# Mutating a nanobody against a Clostridiaceae Rho guanine nucleotide exchange factor

Target, possibly one domain of the exchange factor: MKKDVIISIRGKQELGDPEADVIELTTAGRFYRRGRAYYVSYEESEMTGLLGTRTTLKVQPDTVSVIRTGLSPSQLVFERGKRHVTLYHTEYGSMEVAVSTERIEHALTDEGGTIEVRYAIEIDHVHAGINELSVSVRDA

Starting nanobody: QVQLVESGGGLVQVGGSLRLSCVVSGSVSILLVVGWYRQAPGKRREMVADINRDIGRIYAGSVKGRFTISRDNAKKTSYLQMNNVKPEDTGVYYCRLKRSRDYWGQGTQVTVSS

The two are predicted to dock like this:
């Protein structure tokens, strides 16, 4: 199964902070299944600041990966009950980013559905905040 | 086209506070990847604070705990709250919006007096 979809993305950063921020995006993309994994893929735009980058969410039973390829490559792995550490590269240097997933829920079928992740971020071993990512996938 | 205009710079005493604003105009509906950079005389422009899509707010070590970046997408404005300023914070502060390319303001001077 592989089809064109509409992808709605909501991000909330630093929950519980008075300066907490909410970002909402809607974009066209592709939705497909390979083996036991679902893939939600879309091109970033100039509006997002990541033009030339393709973002793919790989959804497995206990793991969601956010994979960016092209001009702004990166990867974050969300895994239920696990802490994942990666070297995160930015234009102004690299930093050790640890992601501890507090909640991961997804309900995807070949018809589409939702992905929800709540995670804590550490930068260079210092707590930086708690974020939420919500994604919905529906027919184009 | 996209234009960035910084304001709020000026003279501030050591230990004081200052709030910088960056108003974005033109064909922009959302400020997603925004930051503040600074350049002191004879030095390279350096990141001060940035809003990262995945991580959230990121700060240079020299300003962590003293400066706060924020944005208001309804007003298309980014802010840098500078508290407990030090002489080394003196420089020209630029806001940055990353889209198909980087957009920069003309800069606003901050001078910290002892």
């Amino acid at each position: 199964m592989k089809k064109d979809v509409i992808i709605s993305i909501r991000g909330k950063q630093e929950l519980g902070d008075p300066e907490a921020d909410v970002i909402e995006l809607t974009t066209a993309g592709r939705f497909y299944r390979r083996g036991r994994a679902y893939y939600v893929s879309y091109e970033e735009s100039e509006m997002t600041g990541l033009l030339g980058t393709r973002t793919t969410l790989k959804v497995q039973p206990d793991t969601v990966s956010v994979i960016r390829t092209g001009l702004s490559p990166s990867q974050l792995v969300f895994e239920r009950g696990k802490r994942h550490v990666t070297l995160y590269h930015t234009e102004y240097g690299s930093m050790e980013v640890a992601v501890s997933t507090e909640r991961i829920e997804h309900a995807l079928t070949d018809e589409g559905g939702t992905i929800e992740v709540r995670y804590a971020i550490e930068i260079d071993h210092v707590h930086a905040g708690i974020n939420e990512l919500s994604v919905s996938v529906r027919d184009a | 086209q996209v234009q960035l205009v910084e304001s709020g710079g000026g003279l501030v005493q050591v230990g004081g506070s200052l709030r910088l604003s960056c108003v974005v105009s033109g064909s922009v509906s959302i400020l997603l990847v925004v930051g503040w950079y600074r350049q002191a005389p004879g030095k390279r422009r350096e990141m001060v604070a940035d809003i990262n899509r995945d991580i959230g707010r990121i700060y240079a070590g020299s300003v962590k705990g003293r400066f706060t970046i924020s944005r208001d997408n309804a007003k298309k404005t980014s802010y840098l709250q500078m508290n407990n300023v030090k002489p080394e914070d003196t420089g020209v502060y630029y806001c940055r919006l990353k889209r198909s390319r980087d957009y920069w303001g003309q800069g606003t001077q901050v001078t910290v007096s002892s």

The site spans target strands and loops, mixing acidic residues (Glu14, Asp17, Glu44, Glu91) with Arg68 and a hydrophobic patch around Tyr88, Val97 and Ile123. Nothing here is measured: structures and binding effects alike are computational predictions.

Each mutant is made from, and compared with, the incumbent, the best design so far. Mutated residues belong to the nanobody, and their contact partners to the target.

## 1. Position 57

Arg57 in CDR2 forms salt bridges with target Glu14 and Asp17. Phenylalanine in its place: keep or toss?

Toss; predicted binding worsens. The ring rests against Gln13 and Asp21, probably poor compensation for losing both bridges and a backbone hydrogen bond to Glu14.

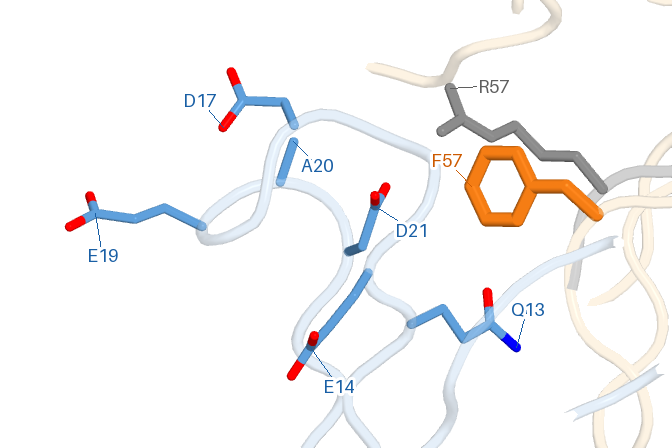
Phenylalanine (orange) in place of Arg57 (gray), with target Gln13, Glu14, Asp17 and Asp21 (blue). These views use one predicted model apiece and draw its polar contacts as dashes; only those that persist from model to model count as bonds in the text.

## 2. Positions 32 and 99

Leu32 in CDR1 touches target Ile23, Leu25 and Thr48; Arg99 in CDR3 pairs with Glu46. Do glycine in place of Leu32 and threonine in place of Arg99 improve binding?

Yes, predicted binding improves, making this the incumbent. Gly32 only grazes the target, Thr99 meets Gly49, and the pose shifts. Nanobody Ser29 gains hydrogen bonds to the backbone of target Glu46 and Met47. Smaller side chains may permit this resettling, though neither mutation can be credited alone.

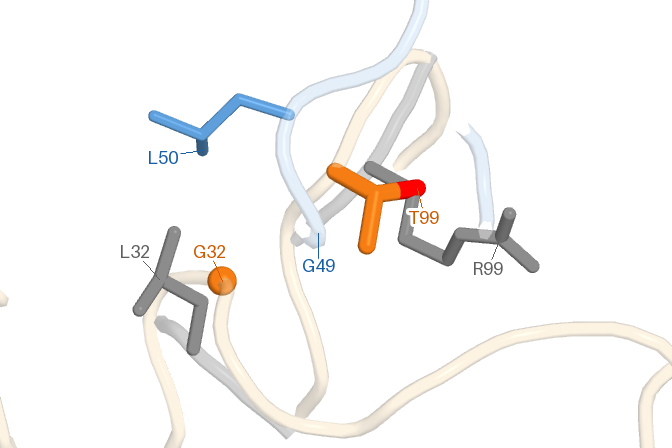
Glycine and threonine in place of Leu32 and Arg99 near target Gly49 and Leu50, with the old binder overlaid on the new pose.

## 3. Positions 29 and 56

Ser29 in CDR1 holds those new bonds, while Gly56 skims target Gln13, Glu14 and Asn131. Good or bad for binding: tryptophan in place of Ser29 and glutamate in place of Gly56?

Very bad, by prediction. No reliable pose emerges. Either larger side chain might crowd the interface.

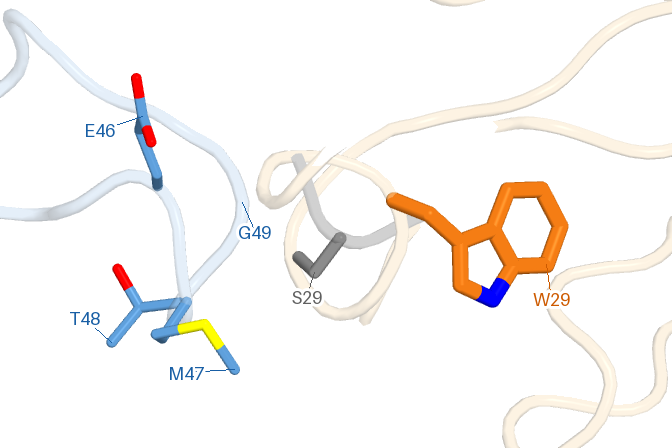
Tryptophan in place of Ser29, overlaid on the earlier pose beside target Glu46 and Met47.

## 4. Position 53

Arg53 in CDR2 pairs with target Glu44 and hydrogen-bonds to the Thr48 backbone, but lies near positive Arg68. Tryptophan in its place: keep or toss?

Toss; predicted binding worsens greatly. The ring contacts Ile9, Ile23, Leu25 and Thr48, which apparently cannot repay the loss of those polar links and two of nanobody Ser29's bonds.

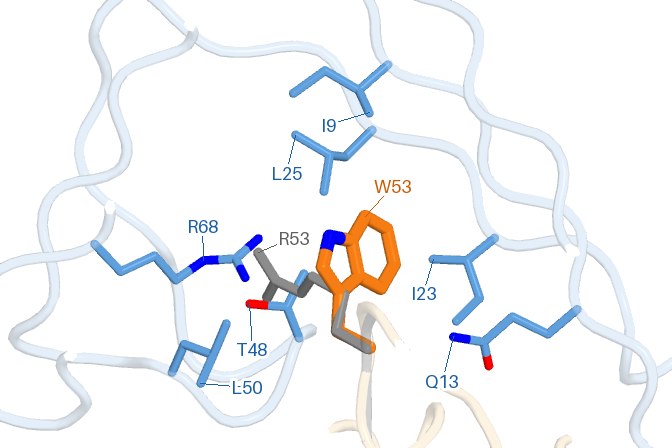
Tryptophan in place of Arg53, with target Ile9, Ile23, Leu25 and Thr48.

## 5. Positions 29 and 52

Ser29 grips the target backbone; Asn52 in CDR2 touches Tyr88 and makes a backbone hydrogen bond to Gln13. Does tyrosine in place of each improve binding?

No, predicted binding declines sharply. The nanobody docks differently, with Tyr52 against Met95 and Ile123, and Tyr29 lacking a steady partner. Either ring could be responsible.

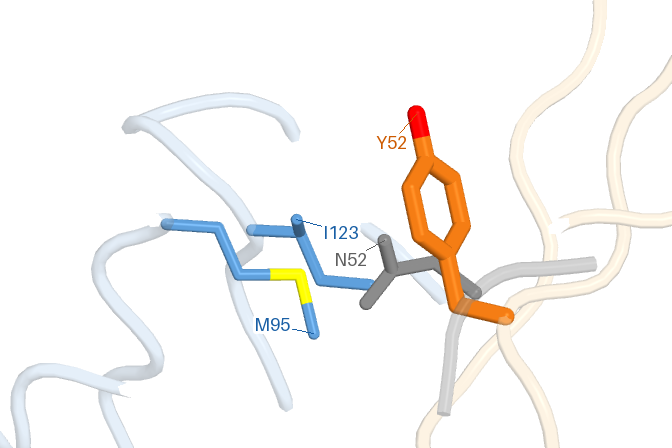
Tyrosine in place of Asn52 near target Met95 and Ile123, with the old binder overlaid on the new pose.

## 6. Positions 51 and 57

Ile51 in CDR2 rests on target Asp21, and Arg57 bridges to Glu14 and Asp17. Good or bad: arginine in place of Ile51 and isoleucine in place of Arg57?

Very bad for modelled binding. In a shifted pose, Arg51 pairs with Asp21, but Ile57 hardly reaches the target. Losing Arg57 probably contributes, as in the first mutant.

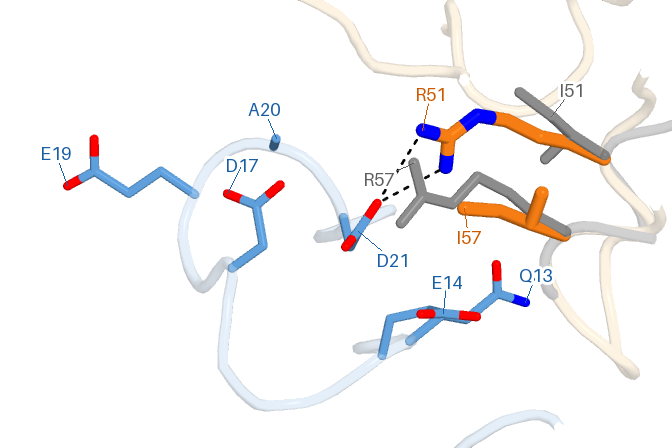
Arginine and isoleucine in place of Ile51 and Arg57, with target Glu14, Asp17 and Asp21.

## 7. Position 52

Asn52 contacts target Gln13 and Tyr88. Threonine in its place: keep or toss?

Either; predicted binding is about the same, so the incumbent stays. Threonine, also small and polar, preserves both contacts.

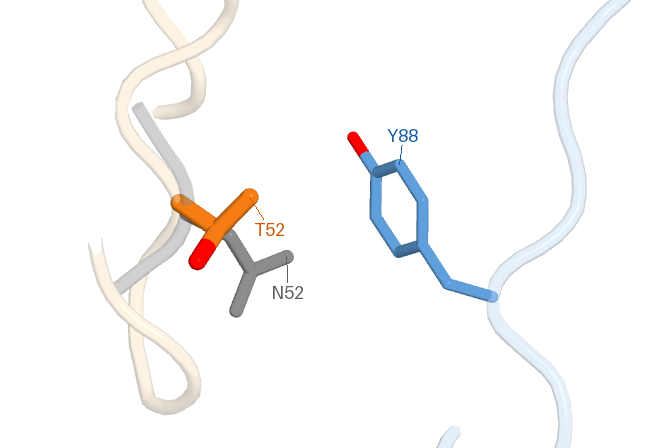
Threonine in place of Asn52, with target Tyr88.

## 8. Position 100

Ser100 in CDR3 lies against target Leu51. Does tyrosine in its place improve binding?

No, predicted binding is on a par, and serine stays. The ring also touches Leu51, seemingly finding nothing more to hold.

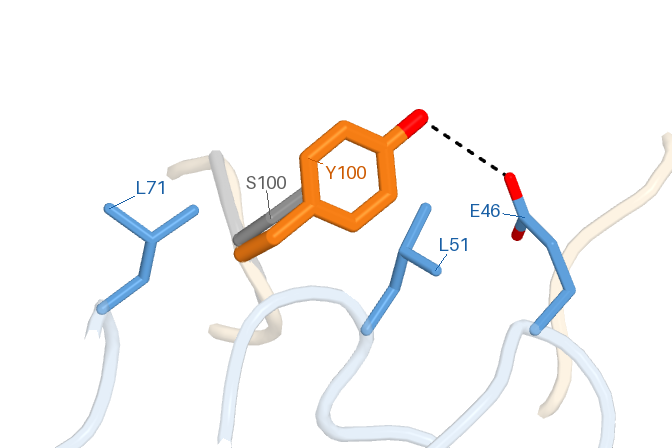
Tyrosine in place of Ser100, with target Glu46, Leu51 and Leu71.

## 9. Positions 52 and 56

Asn52 meets target Gln13 and Tyr88; Gly56 brushes Gln13, Glu14 and Asn131. Good or bad: leucine in place of Asn52 and histidine in place of Gly56?

Very bad, by prediction, with no dependable pose. Both mutants replacing Gly56 end this way, suggesting that CDR2 needs glycine's smallness or flexibility, but neither isolates it.

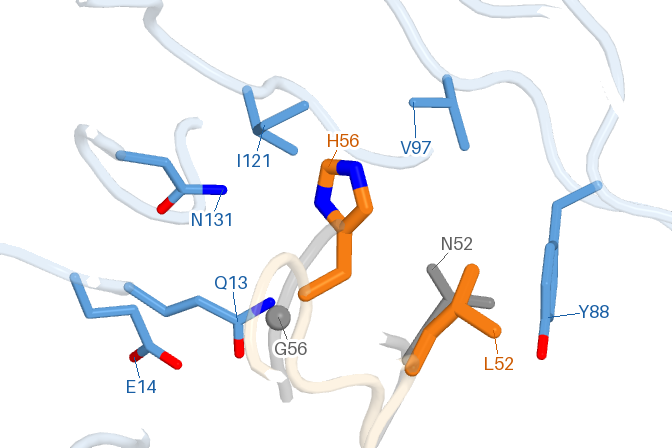
Leucine and histidine in place of Asn52 and Gly56, overlaid on the earlier pose near target Gln13, Tyr88 and Asn131.

## 10. Position 54

Asp54 in CDR2 pairs with target Arg68 and touches Leu76. Leucine in its place: keep or toss?

Toss; computed binding worsens greatly. Leucine contacts Val66 and Leu76 and retains backbone bonds to Tyr119 and Asn131, so the missing salt bridge is the likeliest cause.

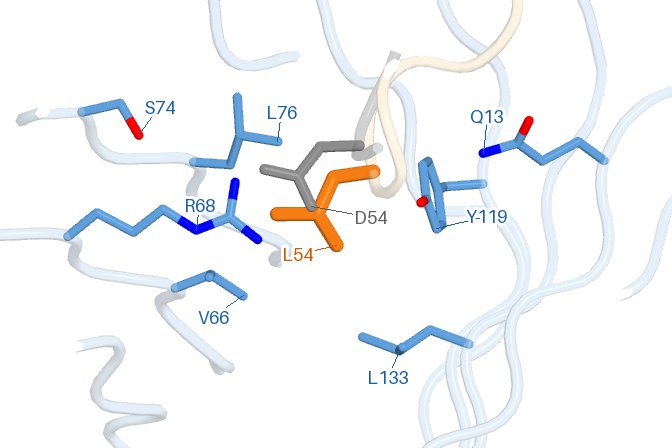
Leucine in place of Asp54, with target Val66, Arg68 and Leu76.

## 11. Position 55

Ile55 in CDR2 nestles against target Tyr88, Val97 and Ile123. Does threonine in its place improve binding?

No, predicted binding declines. Only the Val97 contact survives, and a backbone bond to Asn131 disappears. Threonine seems too small and polar for this patch.

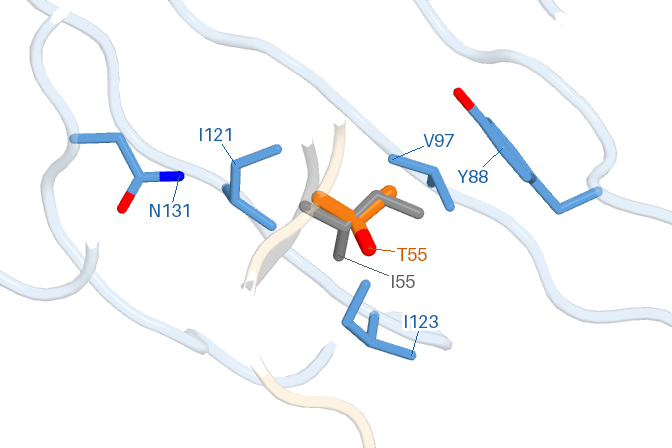
Threonine in place of Ile55, with target Tyr88, Val97 and Ile123.

## 12. Position 53

Arg53 links to target Glu44 and Thr48 and touches Ile23 and Leu50. Good or bad: alanine in its place?

Bad for predicted binding. Alanine keeps the Leu50 contact and a backbone bond to Gln13, but the pose shifts and nanobody Ser29 loses two bonds. Arginine's reach may help seat CDR1.

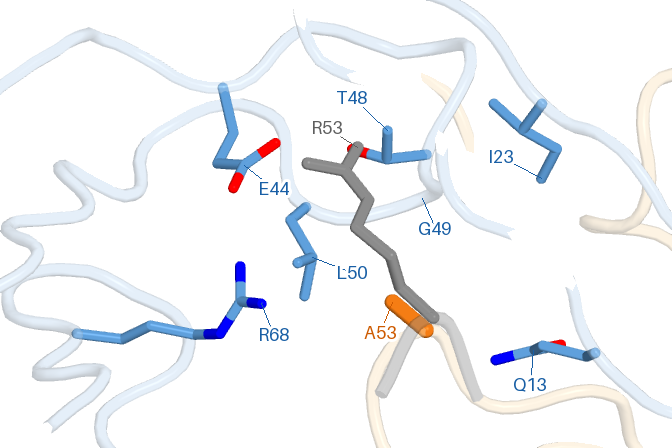
Alanine in place of Arg53, with target Glu44, Thr48 and Leu50.

## 13. Position 29

Ser29 bonds to the backbone of target Glu46 and Met47. Glutamate in its place: keep or toss?

Toss; predicted binding falls steeply. Glu29 touches Met47 and bonds to it backbone to backbone. Its side chain, however, cannot donate hydrogen bonds as serine's hydroxyl does, which plausibly explains the loss.

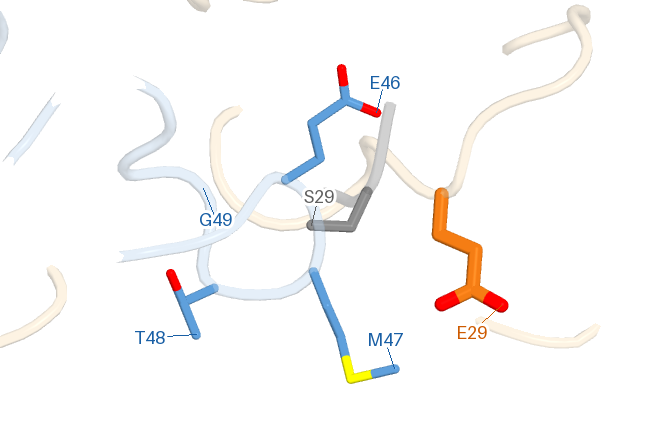
Glutamate in place of Ser29, with target Glu46 and Met47.

## 14. Position 53

Arg53 sits near both negative Glu44 and positive Arg68 on the target. Does glutamate in its place improve binding?

No, predicted binding declines sharply. Glu53 touches Thr48 but forms no bridge with Arg68, and nanobody Ser29 again loses two bonds. All three replacements forfeit the Glu44 bridge, which appears to outweigh any repulsion from Arg68.

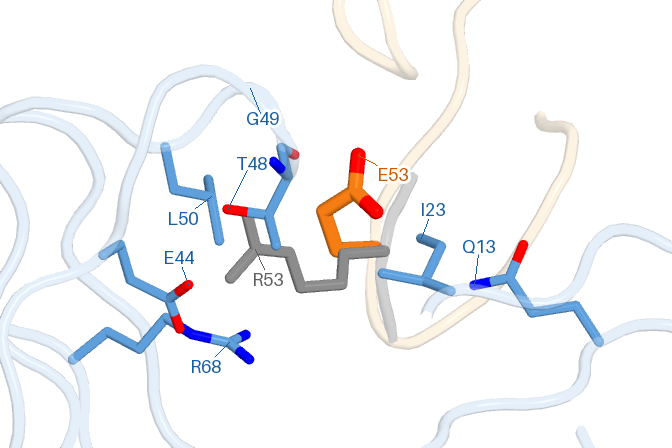
Glutamate in place of Arg53, with target Glu44, Thr48 and Arg68.

## 15. Position 102

Asp102 in CDR3 lies close to target Glu91. Good or bad: proline in its place?

Good for predicted binding, and this becomes the incumbent. Proline makes no lasting contact, but nanobody Lys98 gains hydrogen bonds to target Leu71 and Ser72, and nanobody Thr99 to Ser72. Relief of like-charge repulsion, a stiffer loop, or both may be at work.

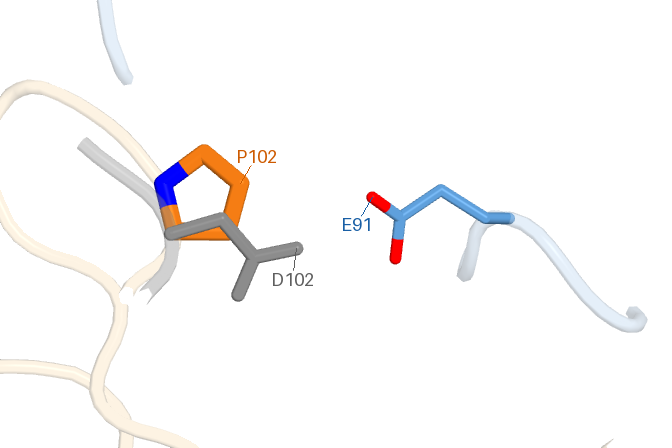
Proline in place of Asp102, with target Glu91.

## 16. Position 52

Asn52 still contacts target Gln13 and Tyr88. Arginine in its place: keep or toss?

Keep; predicted binding improves. Arg52 retains both contacts, touches Thr90 and forms a salt bridge with Glu91, while nanobody Asp50 regains a hydrogen bond to target Tyr92. Length and positive charge probably supply what threonine cannot.

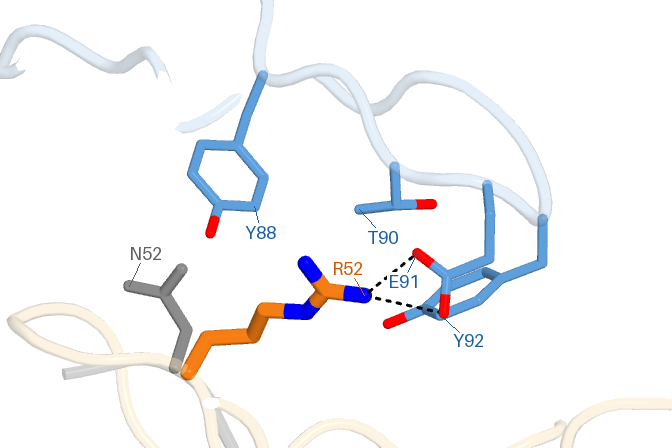
Arginine in place of Asn52, with target Tyr88, Thr90, Glu91 and Tyr92.

## What the target wants

The best design carries Gly32, Arg52, Thr99 and Pro102, and is predicted to bind far better than the start, with a confidently modelled interface.

Its sequence: QVQLVESGGGLVQVGGSLRLSCVVSGSVSILGVVGWYRQAPGKRREMVADIRRDIGRIYAGSVKGRFTISRDNAKKTSYLQMNNVKPEDTGVYYCRLKTSRPYWGQGTQVTVSS

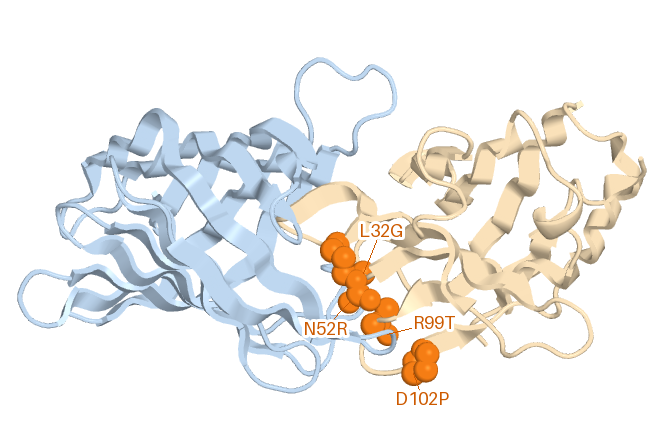
The final complex, with the target pale blue, the nanobody pale orange and mutated side chains as orange spheres.

The predictions favor a CDR2 that matches the target's charges: arginine at 52, 53 and 57 for target Glu91, Glu44 and the Glu14/Asp17 pair respectively, and aspartate at 54 for target Arg68. They also favor hydrophobic isoleucine at 55 and serine's small hydroxyl at 29. Glycine at 32 and threonine at 99 are supported as a pair, proline beats aspartate at 102, and position 100 accepts serine or tyrosine.

They disfavor trading CDR2's salt bridges for hydrophobic contact, enlarging Ser29 and, less certainly, replacing Gly56 or leaving a negative charge beside target Glu91.